The target was ribonuclease VapC from an Armatimonadota bacterium.

Target sequence: MSQNEFILDSYAMLVFLQKEPGYGRVEALLKRAMSGEVKLHISAINMAEVQYYVIRRGRDAAKILAALEALPFRVESADSYIPAAVELKAKYGIPLPDCFAAAVAQDLKCPLVTGDREFRKLGEAVTVEWLR

Starting nanobody (numbered sequentially, not by an antibody scheme): QVQLQESGGGSVQAGGSLKLSCAASGRTFSTYGIGWFRQAPGQDREFVATIYPDGGTLYADSVKGRFTISRDNAKNTGYLQMNSLKPEDTAVYYCAAADLGSSEYPFLYLYWGQGTQVTVSS

Structure prediction before any mutation:
């Protein structure tokens, strides 16, 4: 398992954007990714959830969305992960967006950084670095 | 609210140096983290360096040891000294600012300049 690569889901991103508990760990990862020390990944589906959150809150949405594009993420295409995400949904019953995050984590053999307890249902199928 | 304008871009030979400036207007600079990003044709925008209000810095590995970021709060200006330039440093360089005193999104670069071209010939 690579200590140089991490997957973030929408929970992790929202913790960072809202300065919730666990914020400091996400900030540290972002700084390490900015320098090139680590690689950060996020599924396009989870990025869409973050963008939806920003649009729903309304204030300065266009500016905030543009700022998100400057963050040092590899945005992983949803298309290539559909079969794996669907199998995870069928097997574990977690929400479909979580299945995309898990599918990326499995493929890249990297820890998933989250505080979303739905991921407990995956057991050892995905390595989780818990924010809470 | 902050408006940013870059200057100091241009053409140099490989091994040369340039110093970019980022002038801010509208509000005092003192709570802002000032960052530099670059974008080459056909490439994604890439982080270069940032300097925080407390003087702390962060550099992309690709520029460490060659580039130095600094700031002059009295002049509301950030600087990027670029030494030992390589052809792969050719890009449009953008200054960006994050208001670390903000209560909402203190680490997002919400303010961007228009960009200044840097061209490094072999």

All complexes were computational models, and all binding outcomes were predicted from them rather than measured.

## Variant 1: Ser103Thr/Tyr105Ile

Binding was evaluated for Ser103Thr/Tyr105Ile in CDR3, which was predicted to hurt it severely. In the starting design, Ser103 had no persistent target contact, while Tyr105 lay against target Leu17 and Ile64. The variant could not be placed reliably on the target, and neither mutation could be blamed individually. The starting design remained the template, meaning the best design so far.

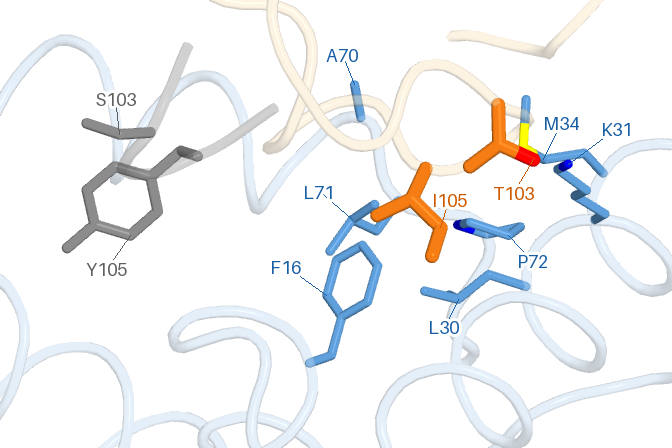
Ser103Thr/Tyr105Ile overlaid on the template's pose with target Phe16, Met34 and Leu71, showing old side chains in gray, new ones in orange and target residues in blue. The close-ups each come from a single predicted structure, whose polar contacts are dashed; the text goes by what most predictions agree on, which may be fewer bonds.

## Variant 2: Ser103Thr

The binder with Ser103Thr alone was a much weaker predicted hit than the template. No dependable complex emerged, although the serine had no lasting contact to lose. Threonine's branched side chain may have altered the loop's shape, but the contacts offered no explanation.

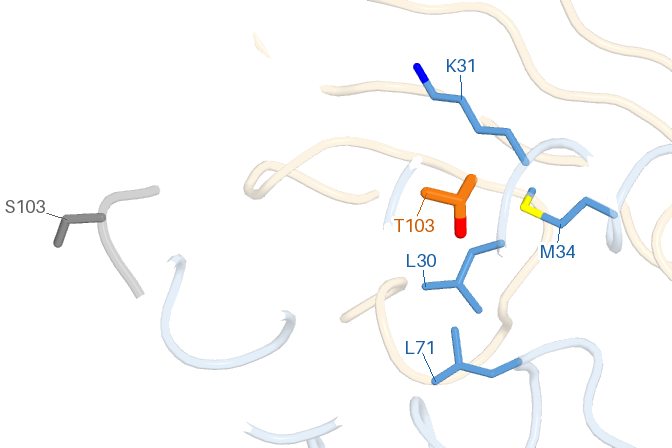
Ser103Thr overlaid on the template's pose, with target Leu30, Lys31, Met34 and Leu71.

## Variant 3: Tyr52Phe/Tyr105Ile

Tyr52Phe/Tyr105Ile was expected to improve binding. In CDR2, Tyr52 had grazed target Lys31, whereas Phe52 made no consistent contact. Ile105 kept the contact with target Leu17 and exchanged Ile64 for Phe16 and Lys19. Nearby, binder Pro106 shifted from target Lys19 to Glu27, and binder Phe107 left target Phe16 and Glu27.

A compact aliphatic side chain plausibly suited this largely nonpolar patch, but the gain could not be assigned to either mutation alone. Both were carried forward in the new template.

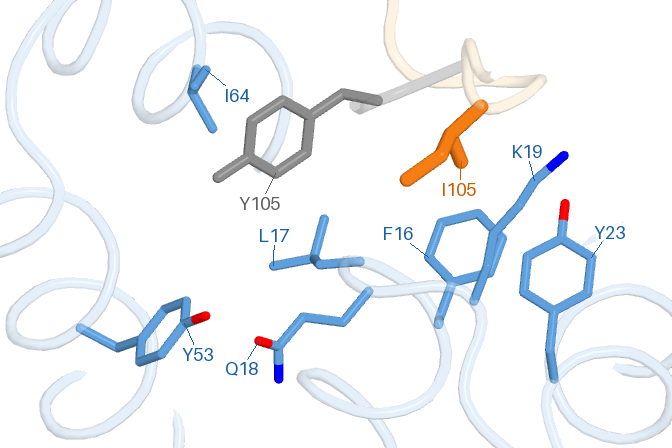
Tyr105Ile with target Phe16, Leu17, Lys19 and Ile64.

## Variant 4: Tyr109Ile

With Tyr109Ile applied to CDR3, predicted binding went down sharply. Tyr109 had only brushed target Met34 and Ala67, yet its replacement left the binding mode uncertain. Such light contact did not account for the loss, suggesting that the ring might support the loop itself.

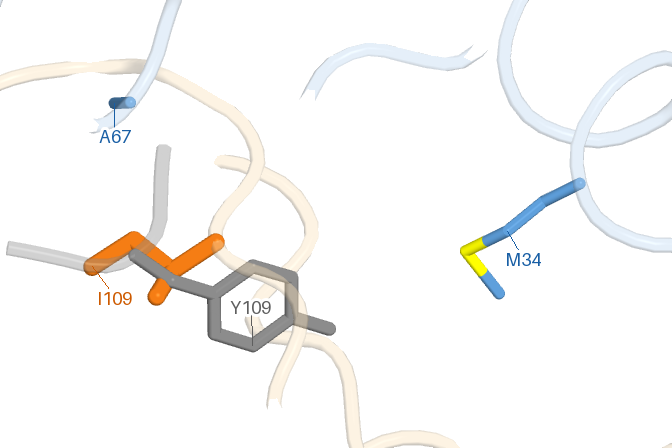
Tyr109Ile with target Met34 and Ala67.

## Variant 5: Leu58Tyr

Binding was evaluated for Leu58Tyr in CDR2, which hurt it badly in the prediction. Leu58 had rested on target Lys31 and Met34, where leucine could meet the hydrocarbon stem of lysine and the nonpolar methionine. The variant had no credible placement, possibly because the longer, rigid tyrosine did not fit against this helix.

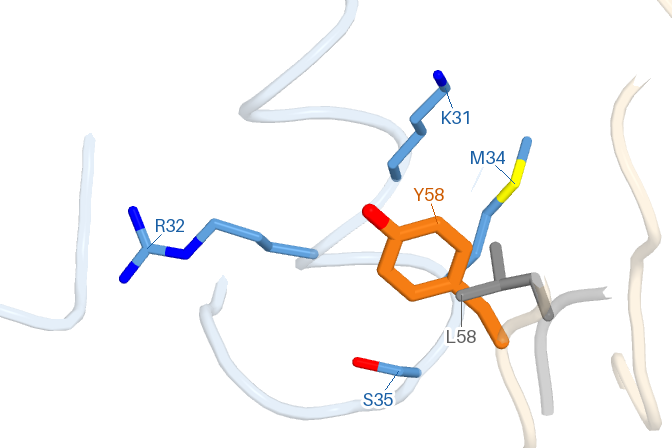
Leu58Tyr with target Lys31, Arg32, Met34 and Ser35.

## Variant 6: Tyr109Phe

The binder with Tyr109Phe was a stronger predicted hit than the template. Phe109 retained the light contacts with target Met34 and Ala67 and also grazed Lys63, while binder Phe107 lost contact with target Leu30. These small shifts did not explain the gain. Given the isoleucine result, the position appeared to favor an aromatic ring, preferably without a hydroxyl. This variant became the template.

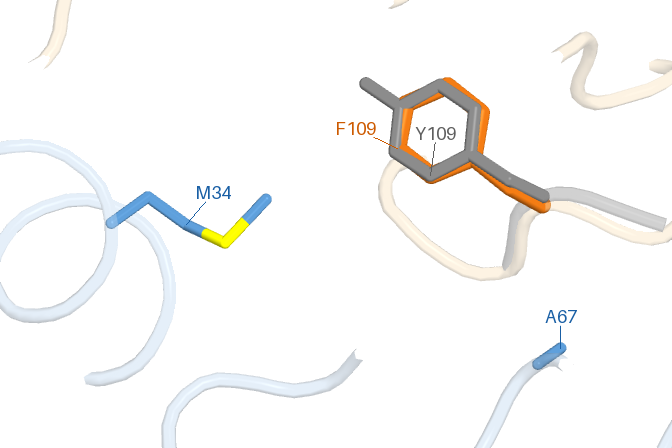
Tyr109Phe with target Met34 and Ala67.

## Variant 7: Leu108His

Leu108His in CDR3 was expected to weaken binding greatly. Leu108 had sat against target Leu17 and Ala67, and the histidine variant yielded no reliable complex. Neither target side chain could hydrogen-bond with an imidazole, and the flat ring may also have fitted poorly in leucine's place.

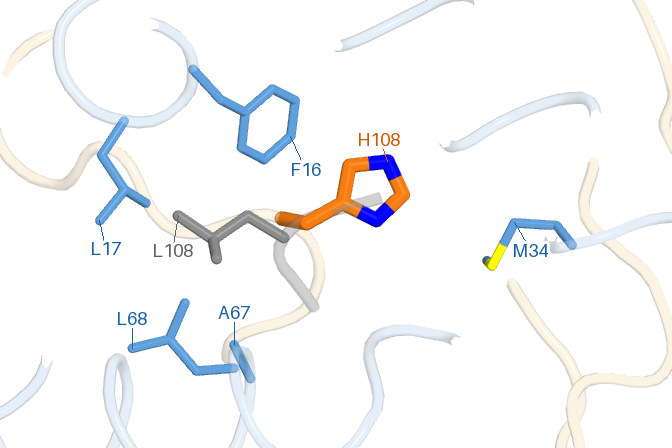
Leu108His overlaid on the template's pose, with target Phe16, Leu17, Ala67 and Leu68.

## Variant 8: Glu104Arg/Ile105Val

When Glu104Arg/Ile105Val was applied, predicted binding stayed roughly flat. Glu104 had formed a salt bridge and a backbone hydrogen bond with target Lys19. Arg104 kept the hydrogen bond and paired instead with target Asp60. Val105 preserved the contacts with target Phe16, Leu17 and Lys19 and added Tyr23, while binder Phe107 regained target Leu30.

The charge reversal was probably tolerated because an oppositely charged partner was within reach, although the two mutations could have offset each other. Neither was carried forward.

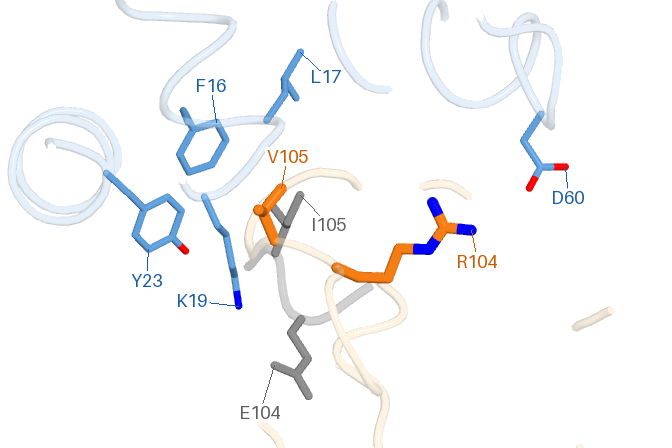
Glu104Arg/Ile105Val with target Phe16, Leu17, Lys19, Tyr23 and Asp60.

## Variant 9: Leu58Tyr/Leu110Tyr

Binding was evaluated for Leu58Tyr/Leu110Tyr, which was predicted to hurt it substantially. Leu58 had contacted target Lys31 and Met34, and Leu110 in CDR3 had lain against target Lys63 and Ile64. The modelled complex was too uncertain to show new contacts. Because Leu58Tyr alone had done similar damage to an earlier template, the effect of Leu110Tyr remained unresolved.

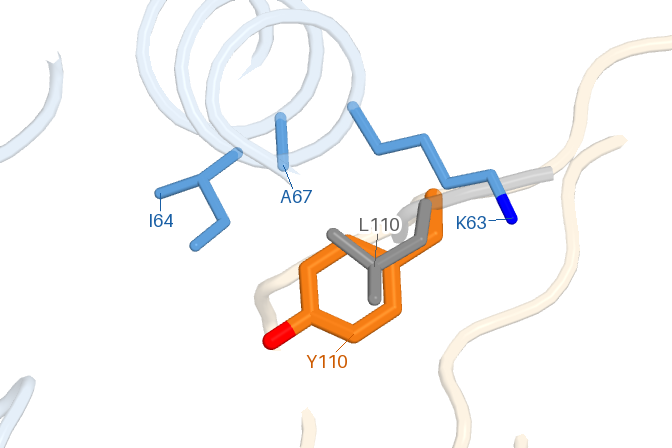
Leu110Tyr with target Lys63, Ile64 and Ala67.

## Variant 10: Pro106Ile

The binder with Pro106Ile was a predicted hit comparable to the template. Ile106 kept proline's contact with target Glu27 and also reached Lys31. Binder Phe107 picked up target Leu30, but binder Leu108 lost target Leu17. These changes may have balanced out, and proline's rigidity did not appear essential. Pro106 was retained.

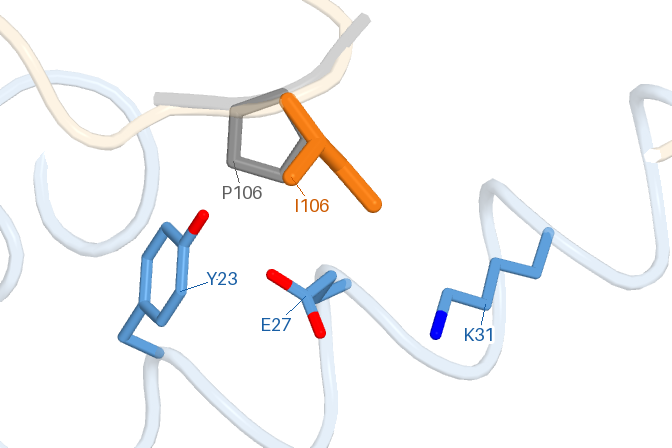
Pro106Ile with target Tyr23, Glu27 and Lys31.

## Variant 11: Phe107Tyr/Leu108Val

Phe107Tyr/Leu108Val was expected to weaken binding markedly. Phe107 had leaned on target Lys31 and Met34, and Leu108 on target Leu17 and Ala67. No well-defined complex remained. The added hydroxyl could have been awkward to bury, or valine too short to fill leucine's space, but the effects were not separable.

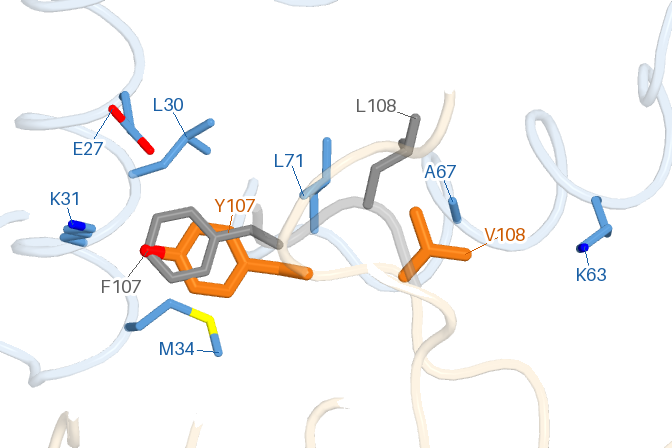
Phe107Tyr/Leu108Val with target Glu27, Lys31, Met34 and Ala67.

## Variant 12: Ser103Thr

With Ser103Thr applied to the template, which now carried Phe52, Ile105 and Phe109, predicted binding went up. Threonine, like serine, only skimmed target Lys19. However, binder Glu104 gained close packing against that lysine and binder Phe107 reached target Glu27, while binder Leu108 lost target Leu17.

The benefit therefore seemed indirect, perhaps arising from a change in loop shape. The same mutation had been strongly unfavorable in the starting design, so its effect depended on the surrounding sequence. This variant became the template.

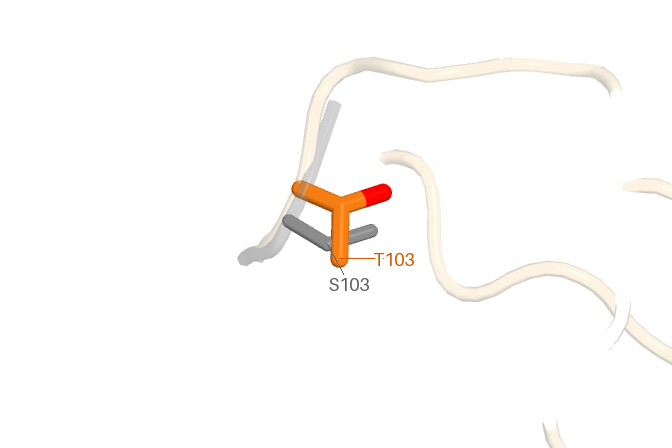
Ser103Thr, with no target residue near enough to be drawn.

## Variant 13: Glu104Gln/Phe109Tyr

Binding was evaluated for Glu104Gln/Phe109Tyr, which hurt it severely according to the prediction. Glu104 had engaged target Lys19 through packing, a backbone hydrogen bond and a salt bridge, while Phe109 had lightly touched target Met34 and Ala67. The variant could not be positioned with confidence. Neutral glutamine could form no salt bridge, and tyrosine reversed an earlier gain, so either mutation or both could have been responsible.

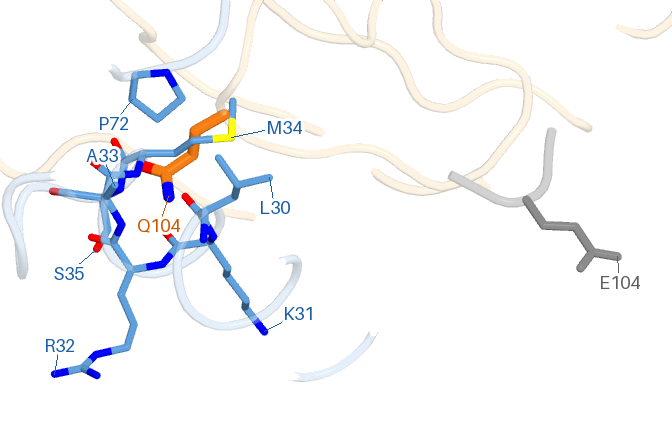
Glu104Gln overlaid on the template's pose, with target Lys31, Arg32, Met34 and Ser35.

## Variant 14: Phe109Leu

The binder with Phe109Leu was a far weaker predicted hit than the template. Phe109 had made only glancing contact with target Met34 and Ala67, yet the leucine variant had no trustworthy binding mode. Both aliphatic replacements at this position had now fared poorly, suggesting that ring shape mattered beyond hydrophobicity.

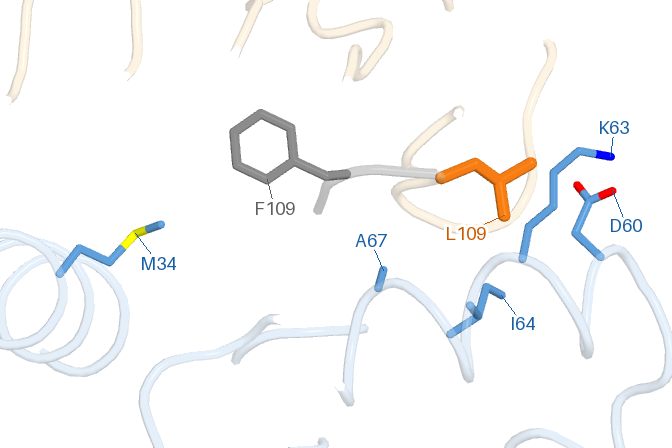
Phe109Leu overlaid on the template's pose, with target Met34, Lys63, Ile64 and Ala67.

## Variant 15: Phe107Gly/Tyr111Asn

Phe107Gly/Tyr111Asn in CDR3 was expected to weaken binding drastically. Phe107 had spanned target Glu27, Lys31 and Met34, and Tyr111 had rested against target Lys63. The variant gave no convincing complex. Removing both rings probably cost nonpolar contact area, and glycine may have loosened the loop, but neither mutation was tested alone.

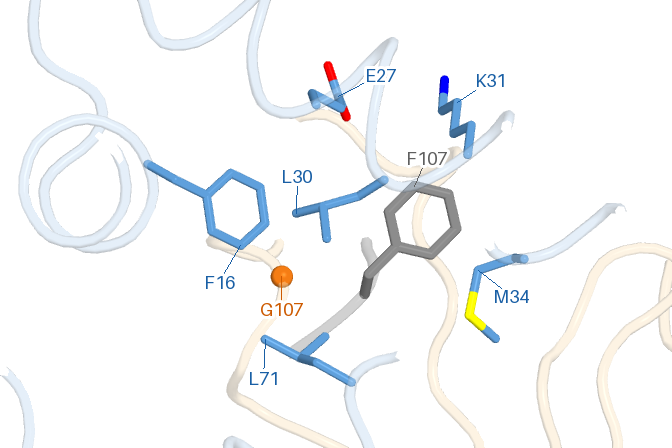
Phe107Gly with target Glu27, Leu30, Lys31 and Met34.

## Variant 16: Leu108Phe

When Leu108Phe was applied, predicted binding fell steeply. Leu108 had contacted target Ala67, whereas Phe108 also reached Leu17, Ile64 and Leu68. Meanwhile, binder Glu104 lost its packing and salt bridge with target Lys19, and binder Ile105 lost target Tyr23. The larger ring apparently gained local contact at the cost of displacing the preceding stretch of the loop. Leu108 was retained.

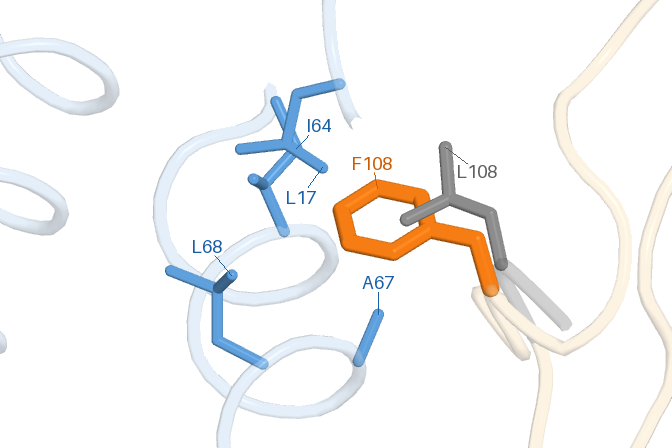
Leu108Phe with target Leu17, Ile64, Ala67 and Leu68.

## Final design and target preferences

The best design was variant 12, carrying Tyr52Phe/Ser103Thr/Tyr105Ile/Tyr109Phe. Its interface was modelled with confidence, and it was predicted to bind far better than the starting nanobody.

Final sequence: QVQLQESGGGSVQAGGSLKLSCAASGRTFSTYGIGWFRQAPGQDREFVATIFPDGGTLYADSVKGRFTISRDNAKNTGYLQMNSLKPEDTAVYYCAAADLGSTEIPFLFLYWGQGTQVTVSS

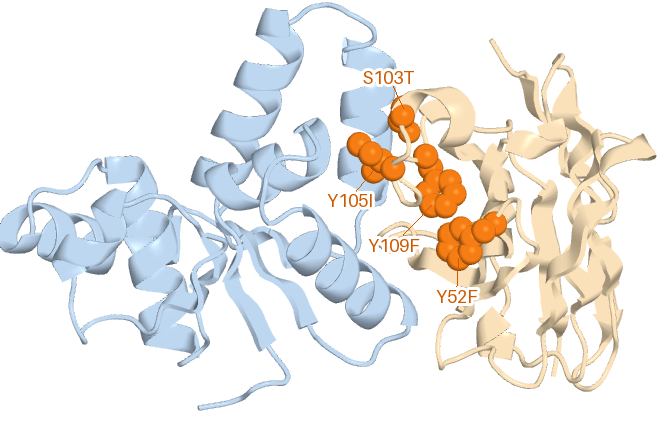
The final complex, with the target in pale blue, the binder in pale orange and the side chains that differ from the start as orange spheres.

The predictions favored a largely nonpolar CDR3 laid across the target's helices. Binder position 105 suited a small branched side chain against target Phe16, Leu17, Lys19 and Tyr23. Binder Phe107 covered target Glu27, Lys31 and Met34, Leu108 met target Ala67, and Leu110 and Tyr111 rested on target Lys63, with Leu110 also reaching Ile64. Binder position 104 carried a charge in the well-placed designs, either glutamate paired with target Lys19 or, in a double mutant, arginine paired with target Asp60.

Outside CDR3, the models favored leucine at binder position 58, against target Lys31. Untested framework residues completed the interface: Phe37 and Trp112 on target Ala70, Phe47 on target Met34, and Asp61 in a backbone hydrogen bond with target Ser35.

Residues with little direct contact also mattered. The predictions preferred phenylalanine at binder position 109, and threonine at 103 only once the other retained mutations were present, while position 106 accepted proline or isoleucine. They argued against tyrosine at 58, histidine or phenylalanine at 108, and leucine or isoleucine at 109. Changes to Phe107 and neutralization of Glu104 were also suspect, although these were tested only alongside other mutations.